# Antibody mutations at the surface of the YbjL RCK domain

The surface this antibody Fv covered was a patch of helices, with a neighbouring strand and loops, on the RCK C-terminal domain of YbjL, a putative transport protein from Escherichia coli. All structures and binding outcomes here were computed, and none was measured.

Target sequence: RGLDTDANRKVYLPVIRAYRVGPELVAWTDGKNLRELGIYRQTGCYIERIRRNGILANPDGDAVLQMGDEIALVGYPDAHARLDPSFRN

Starting Fv: VH: QVQLVQSGAEVKKPGASVKVSCKGSGYTFTEGSIHWVRQAPGQRLEWIGEILPAKGYTYYNQKFKGRVTLTVDISASTAYMELSSLRSEDTAVYYCARLVFPGGGGGGYDVWGQGTLVTVSS VL: DVVMTQSPLSLPVTPGEPASISCRSSQSLLNPLGLQLLNWYLQKPGQSPQLLIYGASNRFSGVPDRFSGSGSGTDFTLKISRVEAEDVGVYYCMQLFGTPVTFGQGTKVEIK

Backbone model:
């Protein structure tokens, strides 16, 4: 209604949100690397950075997400809201 | 206005390579991904592969593995598709298209280039 | 590969008539986030394809409301409530769920 997601995209820029990789996200990846996953094609978000063991890196396409990683996702607010509730907020 | 403008038609011999350019304008080139799709005469659209300019990630249709390379030049807002070892069955119109998520859940090719005819003949 | 099958492949219509196009996928297009990764495109004669419907049922900006999409899983339908002369061309369904991305055979809509 007043918060039409299409209207929000016209007004808002993509945002970066951080969240921790848990068992459901690892299962969703099915062992695939970022190149194979096509996360952007599936979700409208892409991973900008991974923090692993205190090290913040710009991942390449061969990276595989691991339990406990903290990832910075870039995407519009409505794309973030559709992710698992544990990744919102 | 968002546009994708492709390089002009090419005539090639079997065994040669072709490199088609796709210049974006009217938007930030790292927003969305660029896909390449071709259409041979009388045939359905066929996906070649994708590249995410923000990260440089590529994924190719296995049918073209080893023959296709997708690249981007961010500073020129241009994507490129190079297809090598050309055969007569590679004769087609080649399109670039931008994949975005326009809202309401799901992605789509909202902007297409005008197409580039590549003709492969002896 | 996910096989996309359209029917009919040829659809002559009278202006003002409704039209309906079916698309069936060889596997579900529902991703883990609940998105139906199914699109509809129109390729008018001599033009590049243009997006009509994304996410199975969402009309793209600027697409007339006489176009609607429905369906889920493996069965999808594009409807045109009242066909106009400008609607002639080839309609394609496309899936974004799997790689390779695949298209249906196309449905040629023409005025009879």
């Amino acid at each position: 209604r007043g918060l039409d997601t299409d209207a929000n995209r016209k007004v808002y820029l993509p945002v970066i949100r951080a969240y921790r990789v848990g068992p459901e996200l690892v299962a969703w990846t099915d062992g695939k690397n970022l190149r194979e996953l096509g996360i952007y094609r599936q979700t409208g978000c892409y991973i900008e950075r991974i923090r692993r063991n205190g090290i913040l890196a710009n991942p390449d396409g061969d990276a595989v997400l691991q339990m406990g990683d903290e990832i910075a996702l870039v995407g519009y607010p409505d794309a973030h809201a559709r992710l698992d509730p544990s990744f919102r907020n | 206005q968002v546009q994708l403008v492709q390089s002009g038609a090419e005539v090639k011999k079997p065994g040669a390579s072709v490199k088609v350019s796709c210049k974006g304008s009217g938007y930030t080139f790292t927003e969305g991904s660029i896909h390449w799709v071709r259409q041979a005469p009388g045939q359905r659209l066929e996906w070649i592969g994708e590249i995410l300019p923000a990260k440089g990630y590529t994924y190719y249709n296995q049918k073209f593995k080893g023959r296709v390379t997708l690249t981007v030049d961010i500073s020129a807002s241009t994507a490129y598709m190079e297809l090598s070892s050309l055969r007569s069955e590679d004769t087609a119109v080649y399109y670039c298209a931008r994949l975005v998520f326009p809202g309401g859940g799901g992605g789509g090719y909202d902007v297409w280039g005008q197409g580039t005819l590549v003709t492969v003949s002896s | 590969d996910v096989v996309m099958t359209q029917s009919p492949l040829s659809l002559p219509v009278t202006p003002g008539e409704p039209a309906s196009i079916s698309c069936r996928s060889s596997q579900s297009l529902l991703n883990p986030l609940g998105l139906q990764l199914l699109n509809w495109y129109l390729q008018k004669p001599g033009q590049s394809p243009q997006l009509l419907i994304y996410g199975a049922s969402n009309r793209f900006s600027g697409v007339p409301d006489r176009f609607s999409g429905s369906g889920s899983g493996t069965d999808f339908t594009l409807k045109i409530s009242r066909v106009e002369a400008e609607d002639v061309g080839v309609y394609y369904c496309m899936q974004l769920f799997g790689t390779p991305v695949t298209f249906g055979q196309g449905t040629k809509v023409e005025i009879k």

Numbering runs sequentially along each chain, without an antibody scheme. Binder residues are marked heavy or light, and all others belong to the target. Each design was built on the best one so far, the working design, and compared with it.

At the start, both chains met around target Y40, R41 and Q42. Heavy CDR2 covered Y46, while light CDR1 reached W28, R82 and L83.

## The Y46 strand and the W28 patch

The first design introduced heavy A to F at position 54, heavy Y to F at position 57, light P to K at position 32 and light T to E at position 99, and what came out was a large decline in predicted binding. Heavy A54 had rested against Y46, heavy Y57 had hydrogen-bonded to the P59 backbone, light P32 had touched W28, and light T99 had grazed R41. The mutant could not be placed reliably, so the loss could not be traced to any one change. The starting Fv stayed.

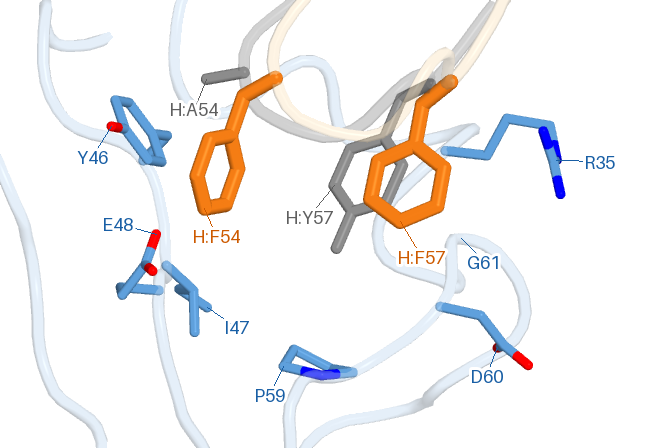
Heavy Y to F at position 57 and A to F at position 54, overlaid on the earlier pose near target Y46 and P59, with old side chains gray, new ones orange and target residues blue. In every panel, a dashed line is a polar contact in that particular model; the description keeps to bonds found in a majority of the models.

Light P to F at position 32 with light F to Y at position 97 made predicted binding stronger, and this became the working design. Where proline had reached only W28, light F32 lay against L25, W28, T43 and L83. Light Y97 kept the backbone hydrogen bond to Q42, and heavy K55 gained packing against E48. An aromatic ring filling a largely nonpolar patch was the likely explanation, though the mutations were not separated.

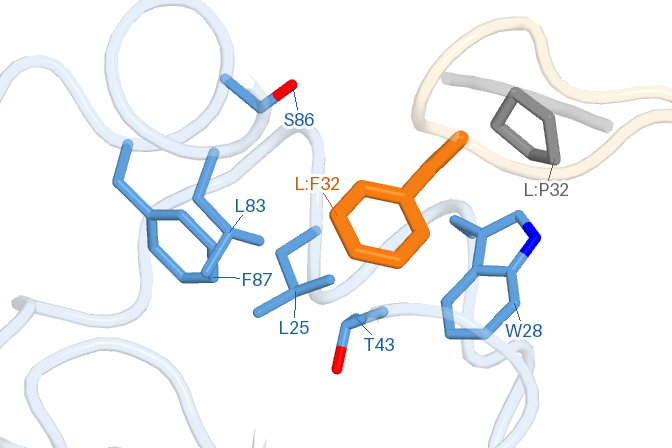
Light P to F at position 32, with target L25, W28, T43 and L83.

The effect of light Y to F at position 97 plus light V to P at position 101 was predicted binding comparable to the working design, so neither was kept. Light F97 still bonded to Q42 through its backbone, which needs no hydroxyl, and proline sat against R41 as valine had.

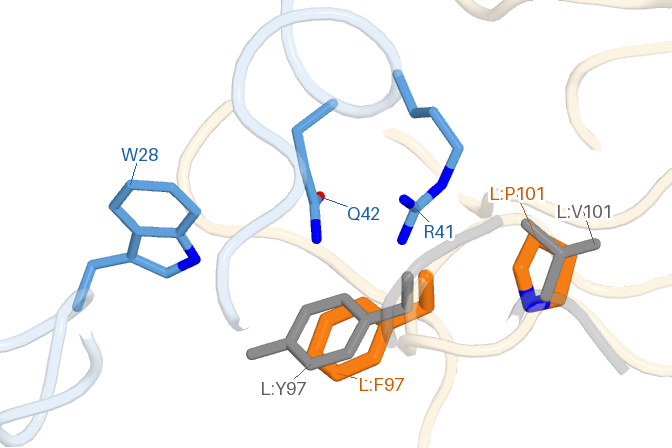
Light Y to F at position 97 and V to P at position 101, with target W28, R41 and Q42.

Introducing heavy K to R at position 55 and light F to K at position 32 gave a decline in predicted binding, and both were dropped. In a shifted pose, heavy R55 stayed on Y46 but traded the E48 salt bridge for a hydrogen bond to the P59 backbone. Light K32 retained only W28 of the ring's partners. A charged tip probably suited that nonpolar patch poorly, although the missing salt bridge could also have mattered.

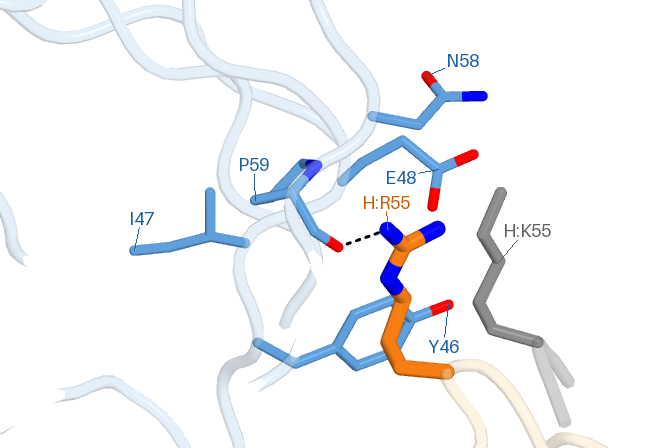
Heavy K to R at position 55, with target Y46, E48 and P59.

## Around R41 and Q42

Heavy D to N at position 110 with light N to Y at position 31 made modelled binding much weaker, and the pair was discarded. Heavy position 110 had no lasting target contact in either form. Light N31 had hydrogen-bonded to both the backbone and side chain of Q42. Tyrosine kept the side-chain bond and leaned on W28, Q42 and T43, but lost the backbone bond. The pose moved and heavy K55 lost its E48 salt bridge, suggesting that the compact amide fitted better than a ring.

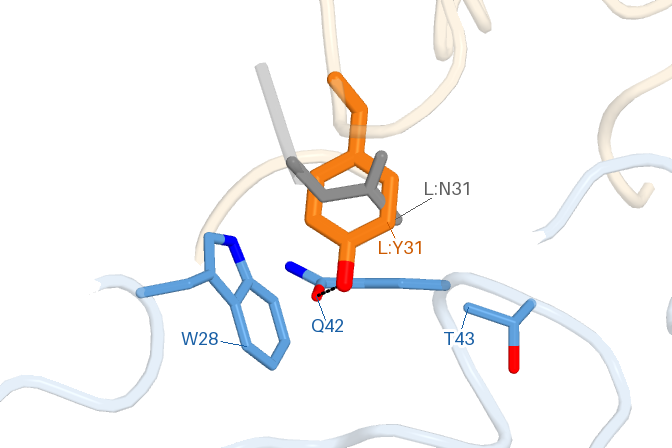
Light N to Y at position 31, with target W28, Q42 and T43.

With heavy A to Y at position 54 and light Y to W at position 97, predicted engagement was reduced, and the working design stood. Heavy Y54 still met Y46, while light W97 kept the Q42 bond and added packing against target W28 and K32. However, the Fv shifted and lost some packing at R41, E48 and R82. The larger rings may have gained local contact at the expense of the overall fit.

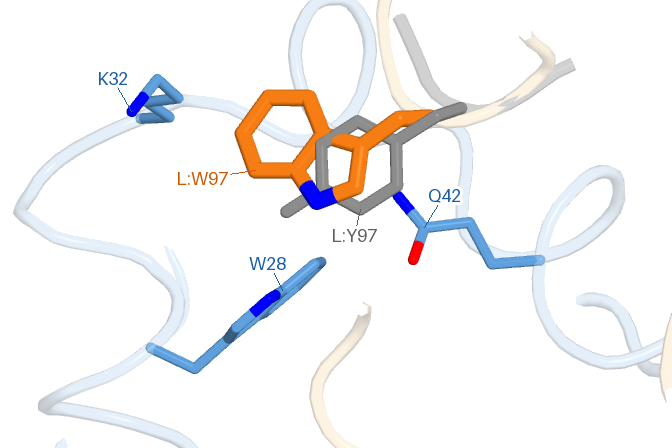
Light Y to W at position 97, with target W28, K32 and Q42.

Bringing in heavy G to A at position 26, heavy L to H at position 52, light N to S at position 31 and light F to E at position 32 produced a steep fall in predicted binding. None was kept, and no dependable pose emerged. Heavy G26 had made no steady contact, but heavy L52 had covered Y40 and Y46, light N31 had held Q42, and light F32 had filled the W28 patch. Making those hydrophobic contacts polar was one plausible cost.

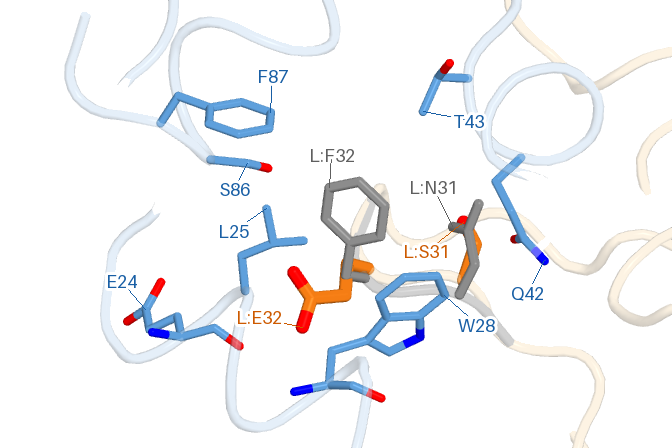
Light F to E at position 32 and N to S at position 31, overlaid on the earlier pose near target L25, W28 and Q42.

Heavy F to S at position 101, light N to Y at position 31, light Y to V at position 97 and light T to E at position 99 made predicted binding far weaker and were rejected. Again the placement was uncertain, leaving only the old contacts as clues. Heavy F101 had lain across Y40, R41 and G44, and light N31 and light Y97 had bonded to Q42. In the working design, light T99 had hydrogen-bonded to R41 and the backbones of R35 and E36. Much of the central network was therefore altered at once.

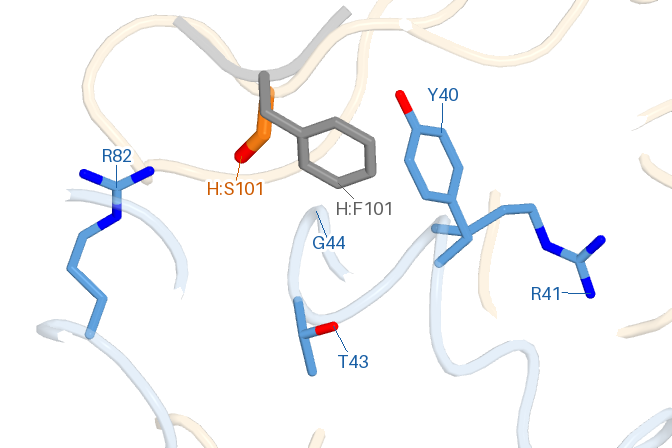
Heavy F to S at position 101, with target Y40, R41 and G44.

## The Y40 face and its rim

The net effect of heavy S to Q at position 33, heavy K to R at position 55, heavy G to A at position 108 and light L to A at position 96 was about the same predicted binding, so the working design remained. Heavy Q33 still touched Y40, heavy R55 preserved the E48 salt bridge, and light A96 kept its backbone bond to R41. Heavy A108 made no steady contact. New backbone bonds from heavy G104 to R82 and heavy G107 to R41 may have offset the lost bond between light N31 and the Q42 backbone.

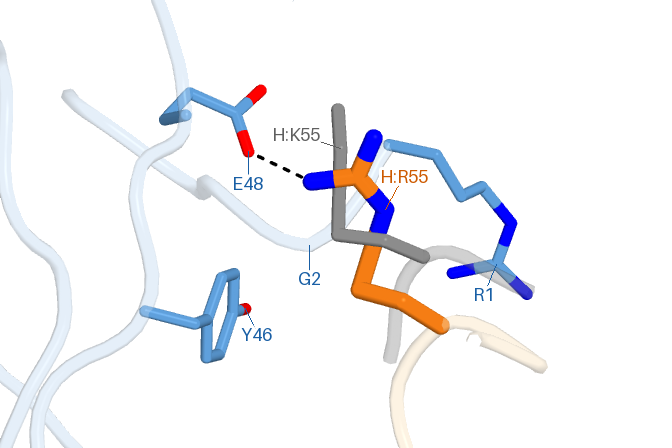
Heavy K to R at position 55, with target Y46 and E48.

Introducing heavy G to Y at position 32 and heavy Y to L at position 59 brought a decline in computed binding, and neither carried forward. Heavy Y32 only brushed Y40, as glycine had, and heavy L59 stayed against R35. Those local contacts did not explain the result, but the pose shifted, separating heavy A54 from Y46, light N31 from the Q42 backbone and light L35 from R82.

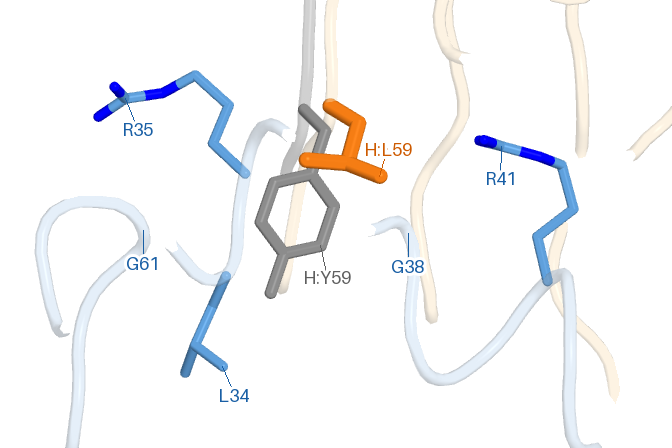
Heavy Y to L at position 59, with target R35, G38 and R41.

Heavy E to D at position 31 with light V to P at position 101 made predicted binding stronger, and both entered the working design. Heavy E31 had hydrogen-bonded to Y76, whereas the shorter aspartate lay against R9, an oppositely charged neighbour. Heavy F101 gained packing and a backbone hydrogen bond with D4, and light P101 stayed on R41. That proline had already appeared in a neutral design, which hinted at the aspartate without isolating it.

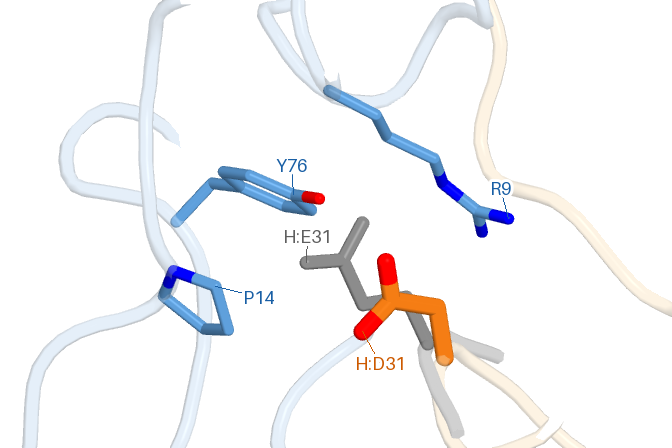
Heavy E to D at position 31, with target R9 and Y76.

With heavy Y to W at position 59, heavy V to R at position 100, light F to S at position 32 and light L to P at position 35, predicted engagement fell far below the working design, and all were dropped. Heavy W59 added hydrogen bonds to the target L34 and L37 backbones. Heavy R100 formed a salt bridge with D6 but came close to the similarly charged R9. Light S32 only skimmed E24 and W28, and light P35 remained marginal at R82. Lost aromatic packing and charge repulsion probably outweighed the new bonds.

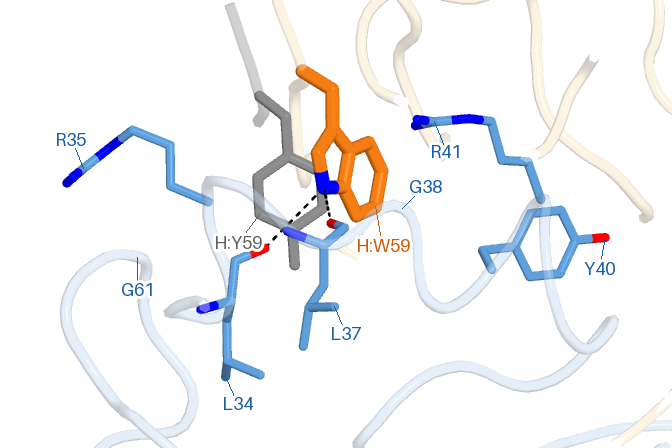
Heavy Y to W at position 59, with target L34, R35, L37 and G38.

## Across the interface from E48 to R82

Putting in heavy K to T at position 55 and light L to V at position 35 lowered predicted binding, so both were set aside. Threonine still touched Y46 but, being short and neutral, could not replace the E48 salt bridge. Light V35 lost what little contact leucine had made. Bonds from heavy Y57 to the I47 backbone and from the light Y97 backbone to R41 also disappeared. The missing charge pair seemed a likely contributor.

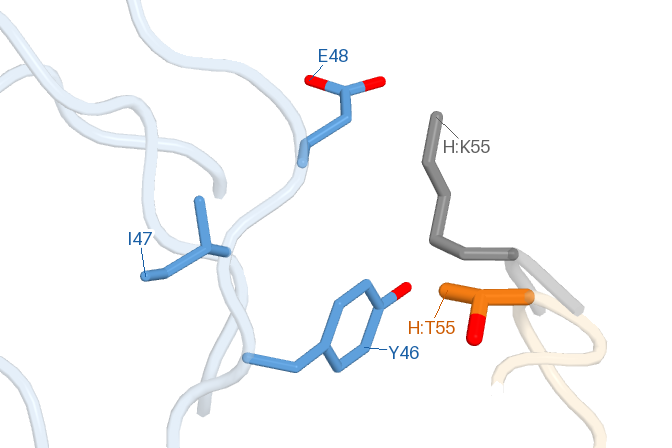
Heavy K to T at position 55, with target Y46, I47 and E48.

Light F to M at position 32 with light Y to R at position 97 made modelled binding weaker, and neither was retained. Methionine reached L25 and W28 but gave up the ring's contacts with T43 and S86. Light R97 lost the backbone bonds to R41 and Q42. Either a flexible chain filled the patch less well than a ring, or light CDR3 sat less snugly, or both.

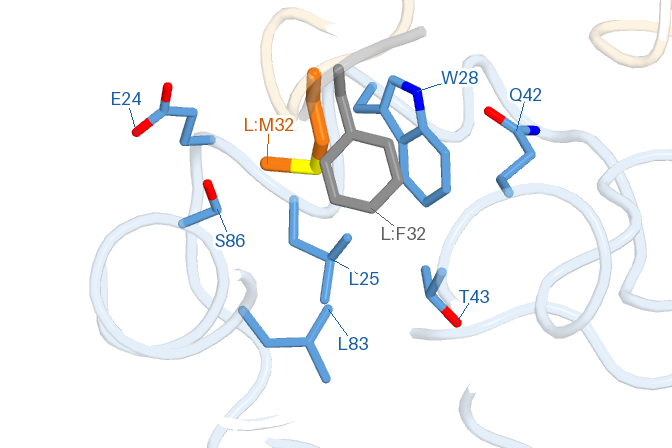
Light F to M at position 32, with target L25, W28, T43 and S86.

The effect of heavy S to Q at position 33, heavy K to R at position 55, heavy L to F at position 99 and light L to P at position 96 was improved predicted engagement, and all joined the working design. Heavy R55 kept the E48 salt bridge and added a bond to that residue's backbone. Heavy Q33 stayed on Y40, heavy F99 put a broader surface against Y40 and R41, and light P96 kept the backbone bond to R41, perhaps from a stiffer loop. Light L33 and light L35 gained packing against R82. Since heavy Q33 and heavy R55 had featured in a neutral design, the other mutations or the combination may have made the difference.

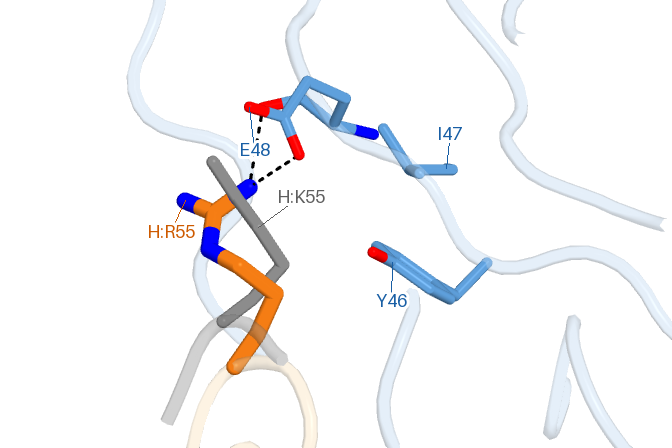
Heavy K to R at position 55, with target Y46, I47 and E48.

Introducing heavy F to P at position 101 and light F to W at position 32 gave a large drop in predicted binding, and both were rejected. Heavy F101 had spanned R41 through G44, while proline met only Y40 and G44. In the shifted pose, light W32 left the W28 patch for the stretch from R82 to P85, suggesting that tryptophan was too large for phenylalanine's place.

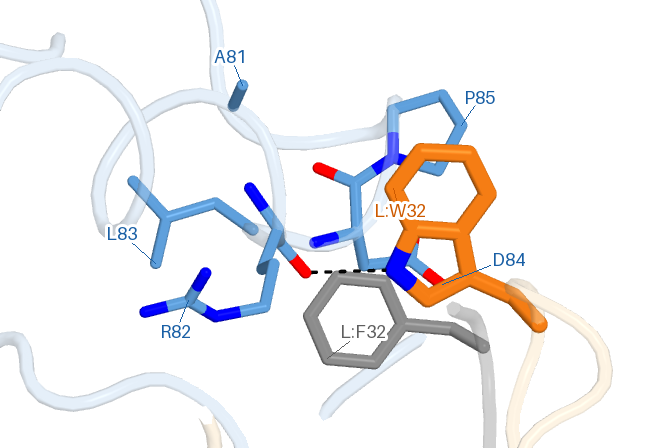
Light F to W at position 32 near target R82, L83, D84 and P85, with the old binder overlaid on the new pose.

Light L to D at position 33 with light P to Q at position 101 made predicted binding much weaker, and the working design was kept. Light L33 had nestled against T43, R82 and L83, and light P101 against R41. The mutant adopted a different pose, with light D33 at Y40 and light Q101 scarcely reaching R49. Polar replacements probably could not sustain the original packing.

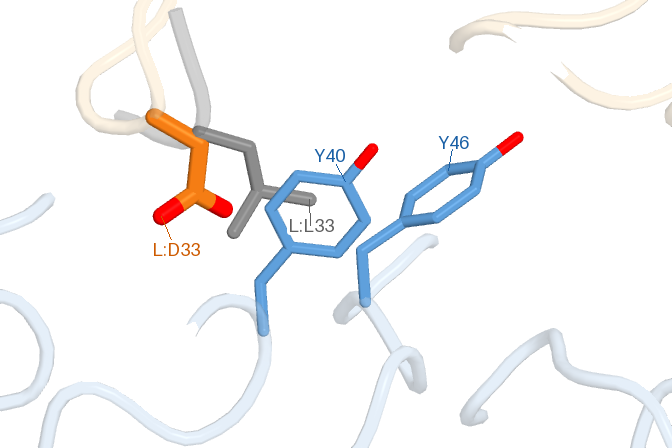
Light L to D at position 33 near target Y40 and Y46, with the old binder overlaid on the new pose.

## The whole interface

The best design carried heavy D31, Q33, R55 and F99 together with light F32, P96, Y97 and P101. It was predicted to bind far better than the starting Fv, with a confidently modelled interface.

Its sequence: VH: QVQLVQSGAEVKKPGASVKVSCKGSGYTFTDGQIHWVRQAPGQRLEWIGEILPARGYTYYNQKFKGRVTLTVDISASTAYMELSSLRSEDTAVYYCARFVFPGGGGGGYDVWGQGTLVTVSS VL: DVVMTQSPLSLPVTPGEPASISCRSSQSLLNFLGLQLLNWYLQKPGQSPQLLIYGASNRFSGVPDRFSGSGSGTDFTLKISRVEAEDVGVYYCMQPYGTPPTFGQGTKVEIK

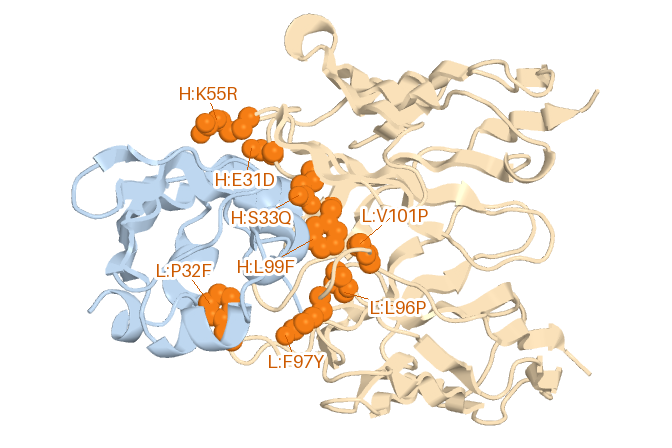
The whole final complex, with the target pale blue, the binder pale orange and side chains that differ from the start as orange spheres.

Because mutations always came in groups, the preferences at each position are inferences. At the centre, the predictions favored enclosing Y40, R41 and Q42. Aromatic heavy F99 and heavy F101 supplied packing, acidic heavy E50 paired with R41, and the small amide of light N31 held Q42. Light CDR3 added backbone hydrogen bonds and the small polar side chain of light T99.

On the flanks, they favored phenylalanine at light 32 for the W28 patch, a nonpolar leucine at light 33 and a single aromatic ring at light 97. They also favored a long positive side chain at heavy 55 for E48, and a short acid at heavy 31, which formed a salt bridge with R9 in the final model.

The changes to avoid, judging by the designs predicted to bind worse, were charged, small or oversized residues at light 32, extra bulk at light 31 or heavy 54, an acid at light 33, and loss of the heavy F101 ring.